Client: The target is a DUF1990 domain-containing protein from Microbacteriaceae: MTESARRSNYSADRSVSYGSVGATQAADVLVFPPQGFSSSQSEFRLGSGQERFDAASAALMTWGVPRGSRLEVLKIDQADSEGYAGLLFNEFGAPIAPTSDVLDQLYSSDGTPFLSAGTTIELAGVWAPSKISSSYRVIYVVREDRRMGYALGTLDFEPVIGEEYFGVEWREDDSVWAVVRSVTSIAEGRKYAWSAPLIRARQWWLRRHYVRALLPARSV

The starting design is a 90-residue minibinder: MKEDDNIPLYVGEEVAFKNDDGLVIKGKIESEAYVEIEVFDKDGELILKNDNFNLRLKKNPTKTMSVKEFKEVVKDEIGYDLDEFELIKV

Backbone model:
């Protein structure tokens, strides 16, 4: 039990609610998930070509997945230097020393900044008026020529904990795909025995929407 | 098809379903709780792929899984209701 005083009103001071931070970084997590966790990866075809990849990537990195999934964005706290901004997570999910060296801020074509590691977001709304919200932290960001992505880790302790990766890939056959990789655990069975089917149905609904959230708005 | 739900699926075997629109959903149980799912459109193009390790399946190791259980996995993981599909391969 730690004795440290709780004195923060920054979301950057909150710890993630699960122990396998960064677990979504490697595809082998699908075969060997952490104990007590399920894993899932869905890939959905978004289209083809560089223009599709660039558009989907910009939407991805400016919170298009939550918004395209009918979730309400209640709050976004960009990582800053006062609290948590000096810590990044490596590819294994471990904190690394602050990187003060030039991390280029990327922007979409309209000037909206791309999300960054350490950013927190509060999301609400699914099947009901937005009375219940959940908070997440960006664990890591992927910025590669043919792959853009990030992972969200849960900050709340129930009913679902874990990590979800959201990405866009432009593959060698010119196809462009949304990728959602999840490593999650639903809160214990005894307390949640009656609500577990509903929790699973909500997660299914979310995942179905997540992977489709980056489709062109008026594609036919 | 009425009896399809009780058909056992073994590790390594491929199962396939098709609906009236020509959508094909293929599945394969790879190991204990690891299931692979692929969705092909009417033109044969892969439009969705899912791989999952499902803790519910771990209670019943993957030597066999009924078609009914597989339909539940598909609905849980990718949201398709295989009761609206016809089994075309076991």

How does it sit on the target?

Consultant: Its fourth strand pairs with a target strand: binder Ile47, Lys49, Asp51 and Phe53 form backbone hydrogen bonds with target Arg45, Glu43, Gln41 and Ser39, respectively. Alongside, binder Leu46 rests on target Trp177, Leu48 on Phe44, and Tyr34 on Leu30 and Val31. These structures, and every verdict on binding, are computed rather than measured.

Client: Does N50G/D51P/F53I/Y80R weaken the binder's hold?

Consultant: Yes, the predicted hold is greatly reduced, and the mutant has no reliable placement. Glycine removes the side chain that bonds to target Ser40 and Ser42, while proline lacks the backbone NH used in strand pairing. Either could hurt, but neither is isolated.

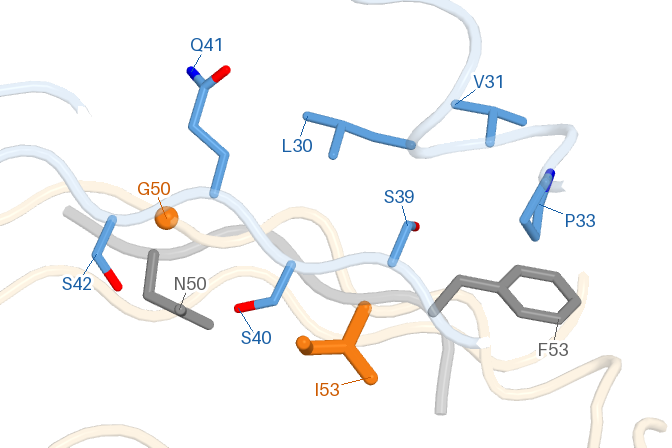
F53I and N50G overlaid on the earlier pose, with old side chains gray, new ones orange, and target residues, including Pro33 and Ser42, blue. The close-ups each come from a single predicted structure, whose polar contacts are dashed; a bond that most other predictions lack is treated as absent in the text.

Client: Is F53W alone a gain or a loss?

Consultant: A large predicted loss. The backbone bond to target Ser39 survives, but packing against Pro33 goes, as does binder Asn50's bond to target Ser40. The larger ring may fit poorly in this setting.

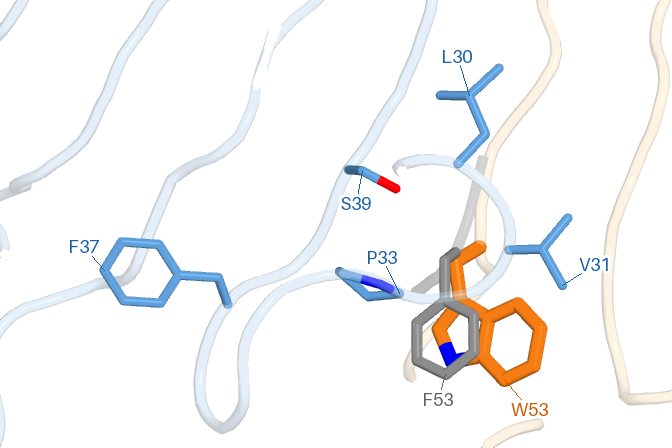
F53W beside target Val31, Pro33 and Ser39.

Client: Which direction does binding move with L46S?

Consultant: Sharply downward, by prediction. This loop leucine lies against target Trp177, which serine only grazes. The aromatic surface probably needs a larger, nonpolar partner.

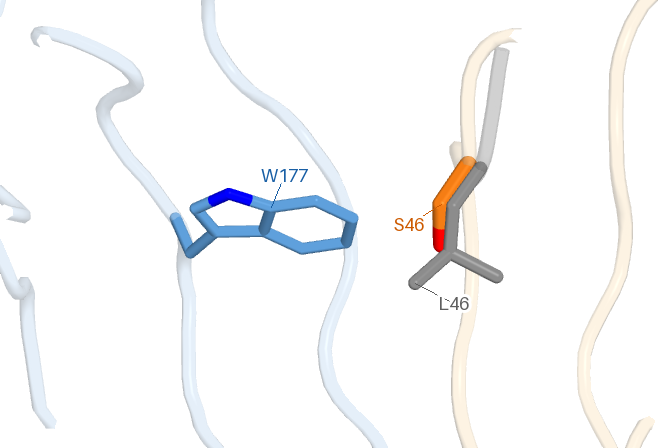
L46S beside target Trp177.

Client: Consider N50S/N52T/F53T. Does it raise, lower or preserve binding?

Consultant: It lowers predicted binding greatly. The original strand residues touch target Ser40, Gln41, Ser42 and Pro33, but the mutant finds no dependable pose, so its contacts cannot identify a cause.

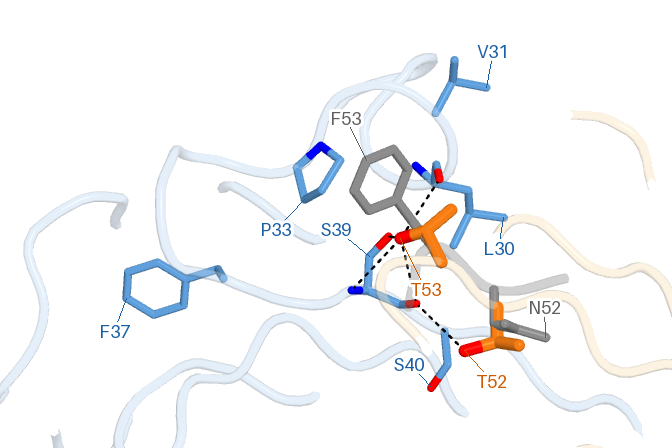
F53T and N52T near target Pro33, Ser39 and Ser40.

Client: Would L55F be a gain or a loss?

Consultant: A predicted loss. In the binder's first helix, Leu55 nestles against target Gly36, Phe37 and Ser38. Phenylalanine keeps the first two but loses both packing and a backbone hydrogen bond at Ser38, perhaps through its bulk.

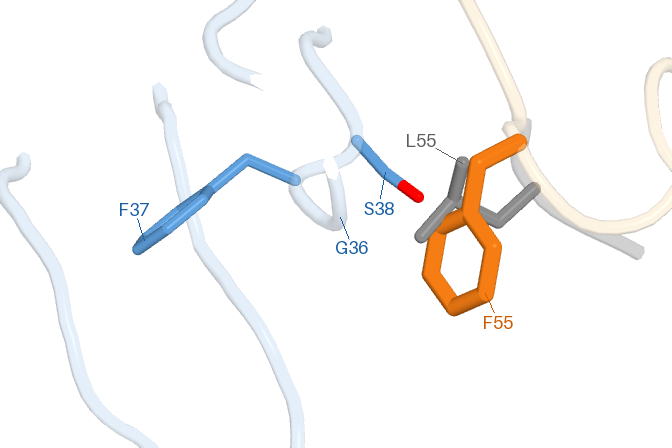
L55F beside target Gly36, Phe37 and Ser38.

Client: After E45Y, does the binder bind more or less avidly?

Consultant: Apparently neither; computed binding is about the same. The loop glutamate only brushes target Arg45, and tyrosine finds no lasting partner. The starting design remains the best so far.

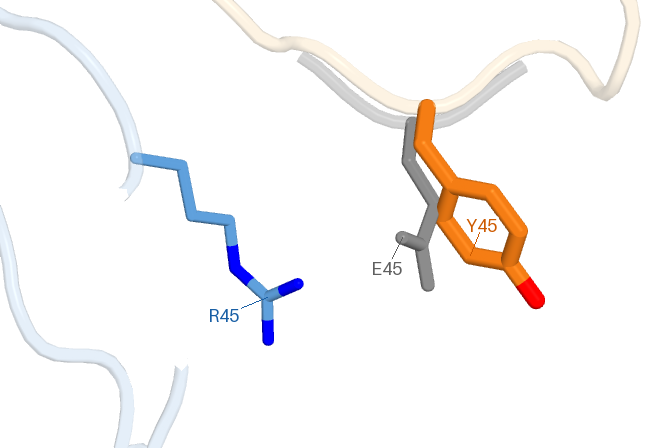
E45Y near target Arg45.

Client: Does N50S/D51T/F53I/Y80A reduce the hold?

Consultant: Yes, severely in the prediction, leaving no trustworthy pose. Threonine and isoleucine generally suit strands, but that may not replace binder Asn50's hydrogen bonds or Phe53's packing on target Pro33.

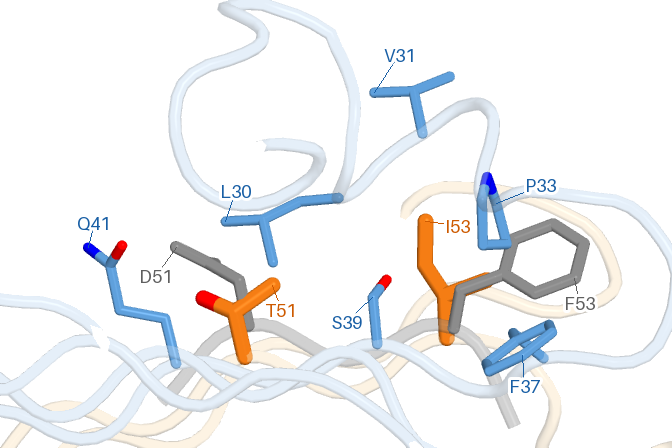
F53I and D51T near target Pro33, Ser39 and Gln41.

Client: Do you see K49L as a gain or a loss?

Consultant: A large loss, as modelled. Binder Lys49 pairs with target Glu43 through its backbone, which leucine could also do, yet the mutant cannot be placed reliably. The contacts do not explain this.

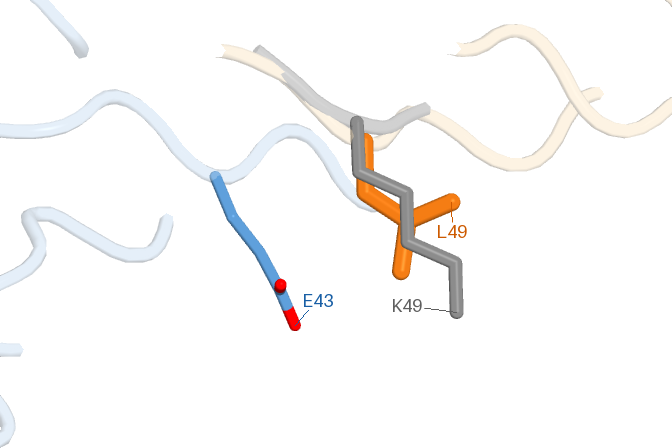
K49L overlaid on the earlier pose beside target Glu43.

Client: Which way does binding go with L48D?

Consultant: Steeply downward, in the prediction. Aspartate still touches target Phe44 and adds salt bridges to Arg208 and Arg212, while binder Ile78 gains a backbone bond to target Trp204. However, binder Glu77 loses target Ser40 and Arg207. Reaching the arginines with so short a side chain may shift the binder unfavorably.

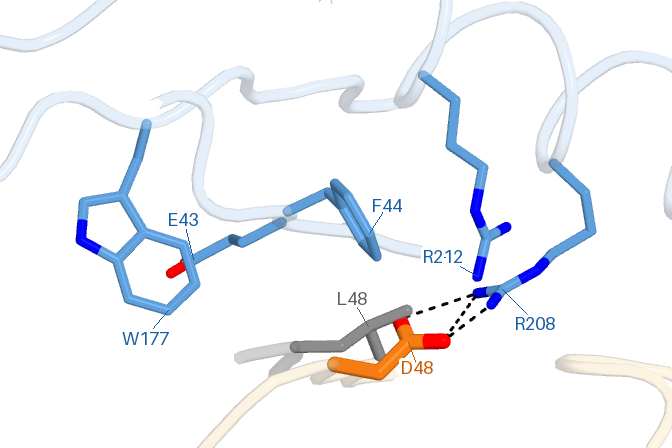
L48D among target Phe44, Arg208 and Arg212.

Client: Take Y34F/L46K/N50L/D51K. Does it raise, lower or preserve binding?

Consultant: It lowers expected binding greatly, with no credible pose. Putting a charge beside target Trp177 and removing the amide that bonds to target Ser42 are plausible causes, though inseparable here.

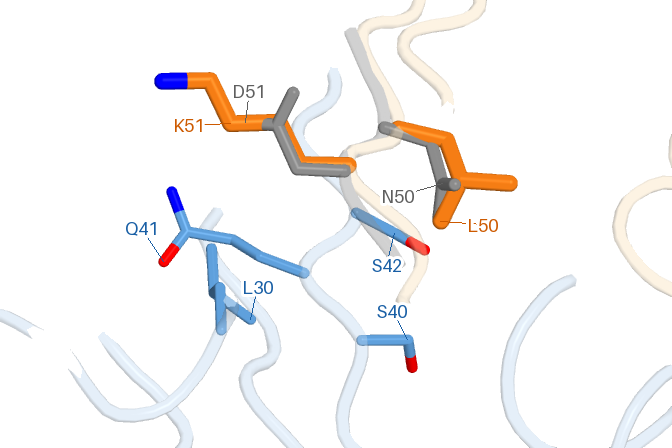
D51K and N50L near target Ser40, Gln41 and Ser42.

Client: Would P8L/L48E/K49T/E77Q be a gain or a loss?

Consultant: A predicted gain, making this the best design so far. Binder Glu48 keeps the packing on target Phe44 and adds a salt bridge to Arg212; its extra length may suit this site better than aspartate. Binder Thr49 retains the backbone pairing and adds a hydrogen bond to target Glu43.

Elsewhere on the binder, position 8 stays off the interface, Gln77 gives up glutamate's polar contacts, Asn50 loses its bonds to target Ser40 and Gln41, and Leu55 leaves target Phe37. No single mutation can take the credit, and all four carry forward.

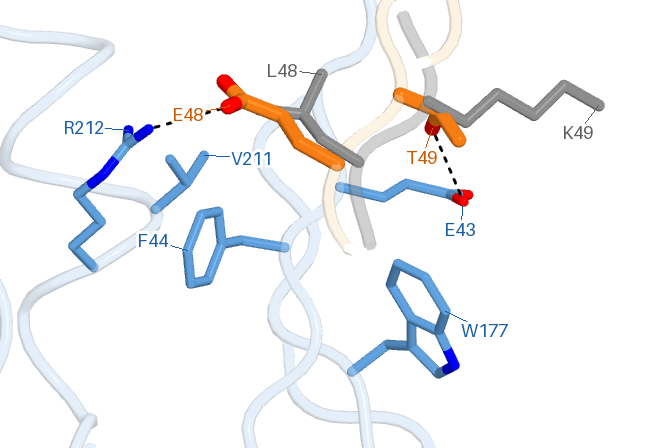
L48E and K49T near target Glu43, Phe44 and Arg212.

Client: After E48W/N50Y/K75I, is binding more or less avid?

Consultant: Far less avid, by prediction, and the pose is uncertain. The bridge to target Arg212 is no longer possible, and two bulky rings may crowd the paired strands. Binder Lys75 only skims target Trp204 beforehand.

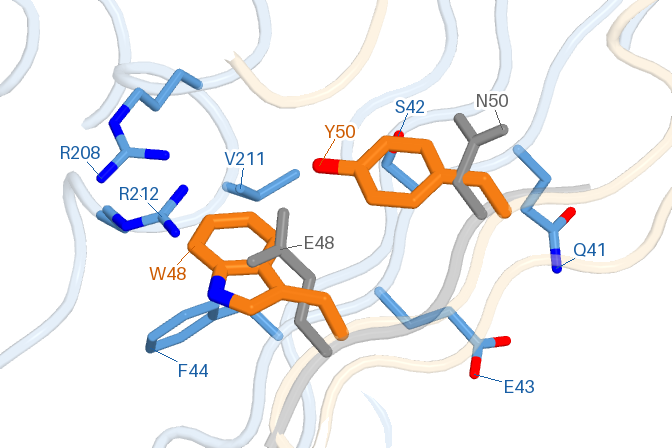
E48W and N50Y overlaid on the earlier pose near target Ser42, Phe44 and Arg212.

Client: Does F53W reduce the hold in this newer background?

Consultant: Yes, the computed hold is much reduced. Tryptophan keeps phenylalanine's contacts with target Val31, Pro33 and Ser39, and even adds a hydrogen bond to Val31's backbone, so the contacts leave this unexplained.

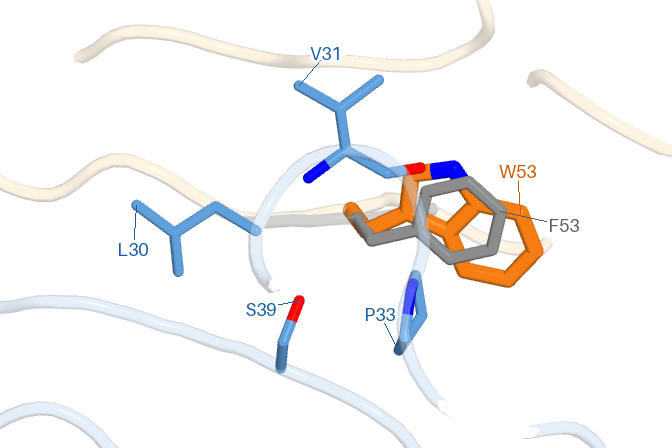
F53W near target Leu30, Val31 and Pro33.

Client: Is D51R/N52S/F53W a gain or a loss?

Consultant: A predicted gain, and all three join the best design so far. Binder Arg51 keeps the backbone pairing with target Gln41 and now lies against Leu30. Ser52, like asparagine before it, touches target Ser40. Trp53 makes the same contacts as in the preceding mutant, so the difference appears to come from one or both neighbors. A mutation that hurts alone can belong to a favorable combination.

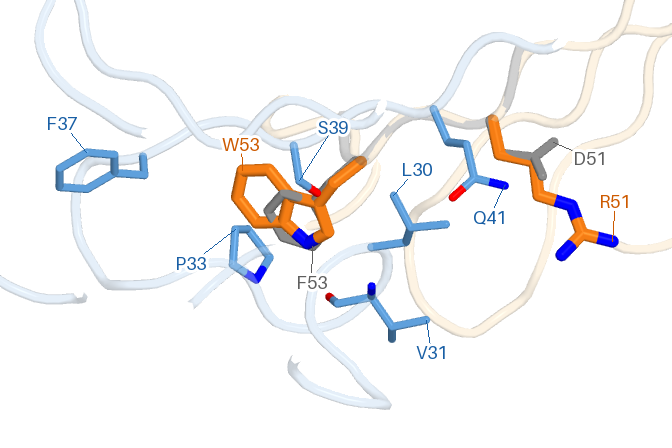
F53W and D51R near target Leu30, Val31, Pro33 and Gln41.

Client: Which direction does binding move with E72K?

Consultant: Upward, as computed, so Lys72 is kept. Neither residue at this position in the binder's second helix touches the target steadily. The charge reversal might act on the helix or at longer range, but the contacts offer no explanation.

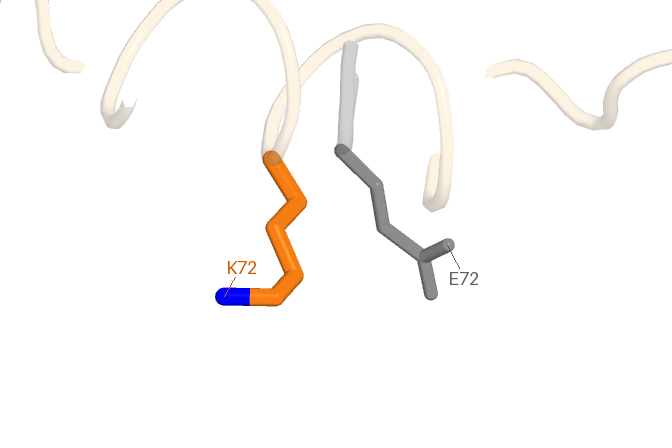
E72K, with no target residue close enough to draw.

Client: Consider E48A/R51F/S52A. Is binding raised, lowered or preserved?

Consultant: Lowered, in the prediction. Binder Ala48 still touches target Phe44 but cannot bridge to Arg212. Phe51 picks up target Leu30, which Arg51 no longer contacts in the best design so far, and Ala52 preserves packing on target Ser40 and Trp204. The missing salt bridge is a plausible cause, though not isolated.

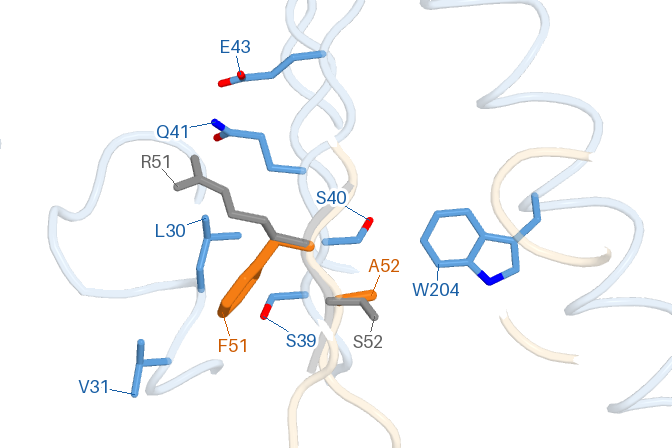
R51F and S52A near target Leu30, Ser40 and Trp204.

Client: Would E45Q/I47T/E48R be a gain or a loss?

Consultant: A large predicted loss, without a settled pose. In the best design so far, binder Glu45 forms a salt bridge with target Arg45, and Glu48 with target Arg212. Both acids disappear, and the incoming arginine probably faces repulsion.

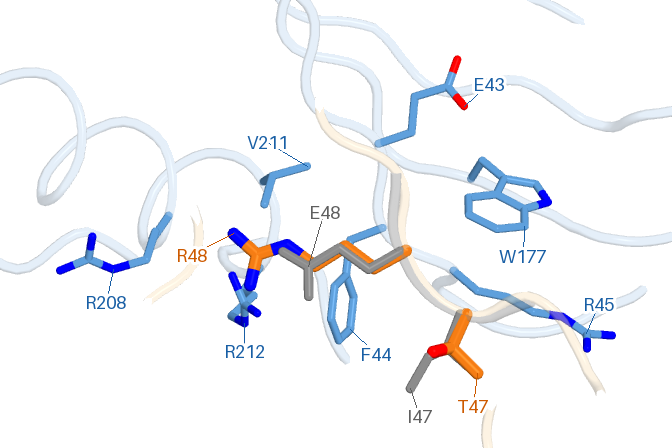
E48R and I47T overlaid on the earlier pose near target Phe44, Arg45 and Arg212.

Client: After E48L/R51I/Q77L, does it bind more or less avidly?

Consultant: Less avidly, the prediction suggests. The new residues keep their contacts with target Phe44, Gln41 and Trp204, but the Arg212 bridge goes. Binder Asn50 also loses its bond to target Ser42, and binder Ser52 its packing. Fresh contacts with target Ser42, Leu30 and Phe37, from binder Thr49, Trp53 and Asn54, apparently do not compensate.

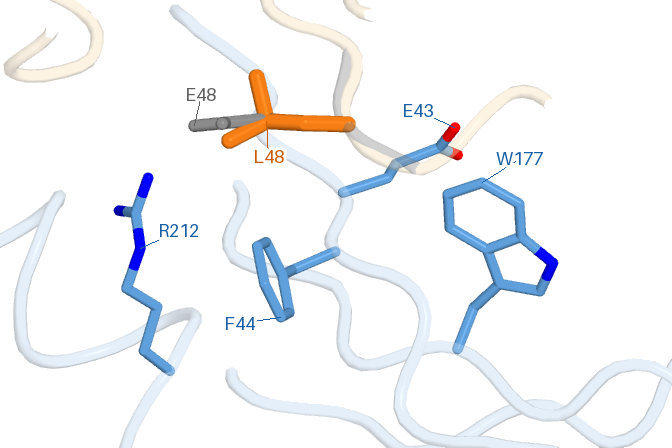
E48L near target Phe44, Trp177 and Arg212.

Client: Which design is best overall?

Consultant: The one carrying P8L/L48E/K49T/D51R/N52S/F53W/E72K/E77Q: MKEDDNILLYVGEEVAFKNDDGLVIKGKIESEAYVEIEVFDKDGELIETNRSWNLRLKKNPTKTMSVKEFKKVVKDQIGYDLDEFELIKV

It is predicted to bind far better than the start, with a confidently modelled interface.

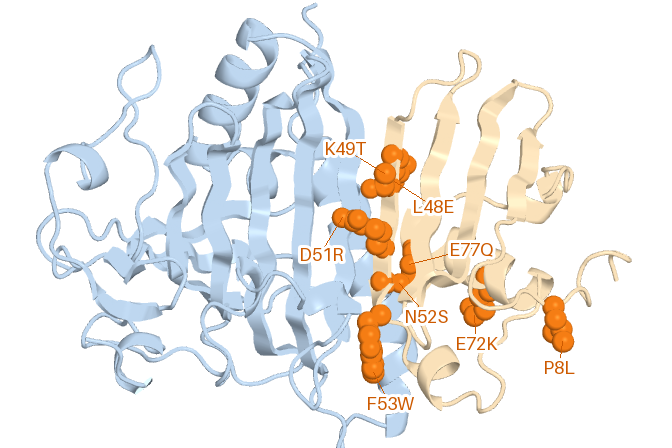
The final complex, with the target pale blue, the binder pale orange, and side chains that differ from the start as orange spheres.

Client: What does this target want from a binder?

Consultant: The predictions favor a strand whose positions 47, 49, 51 and 53 pair with target Arg45, Glu43, Gln41 and Ser39. At one end, they favor leucine at 46 against target Trp177, glutamate at 48 reaching Phe44 and Arg212, and threonine at 49 bonding to Glu43. In the middle, they favor asparagine at 50 for target Ser42; every mutant replacing it fares far worse, though always with other mutations. At the other end, they favor an aromatic ring at 53 against target Pro33, with tryptophan succeeding only alongside Arg51 and Ser52. Lysine at 72 is favored without direct contact.

They argue against serine at 46, aspartate at 48, leucine at 49 and phenylalanine at 55. Less certainly, since the evidence comes from combinations, they also disfavor glycine or proline in the pairing strand and giving up the glutamate at 48.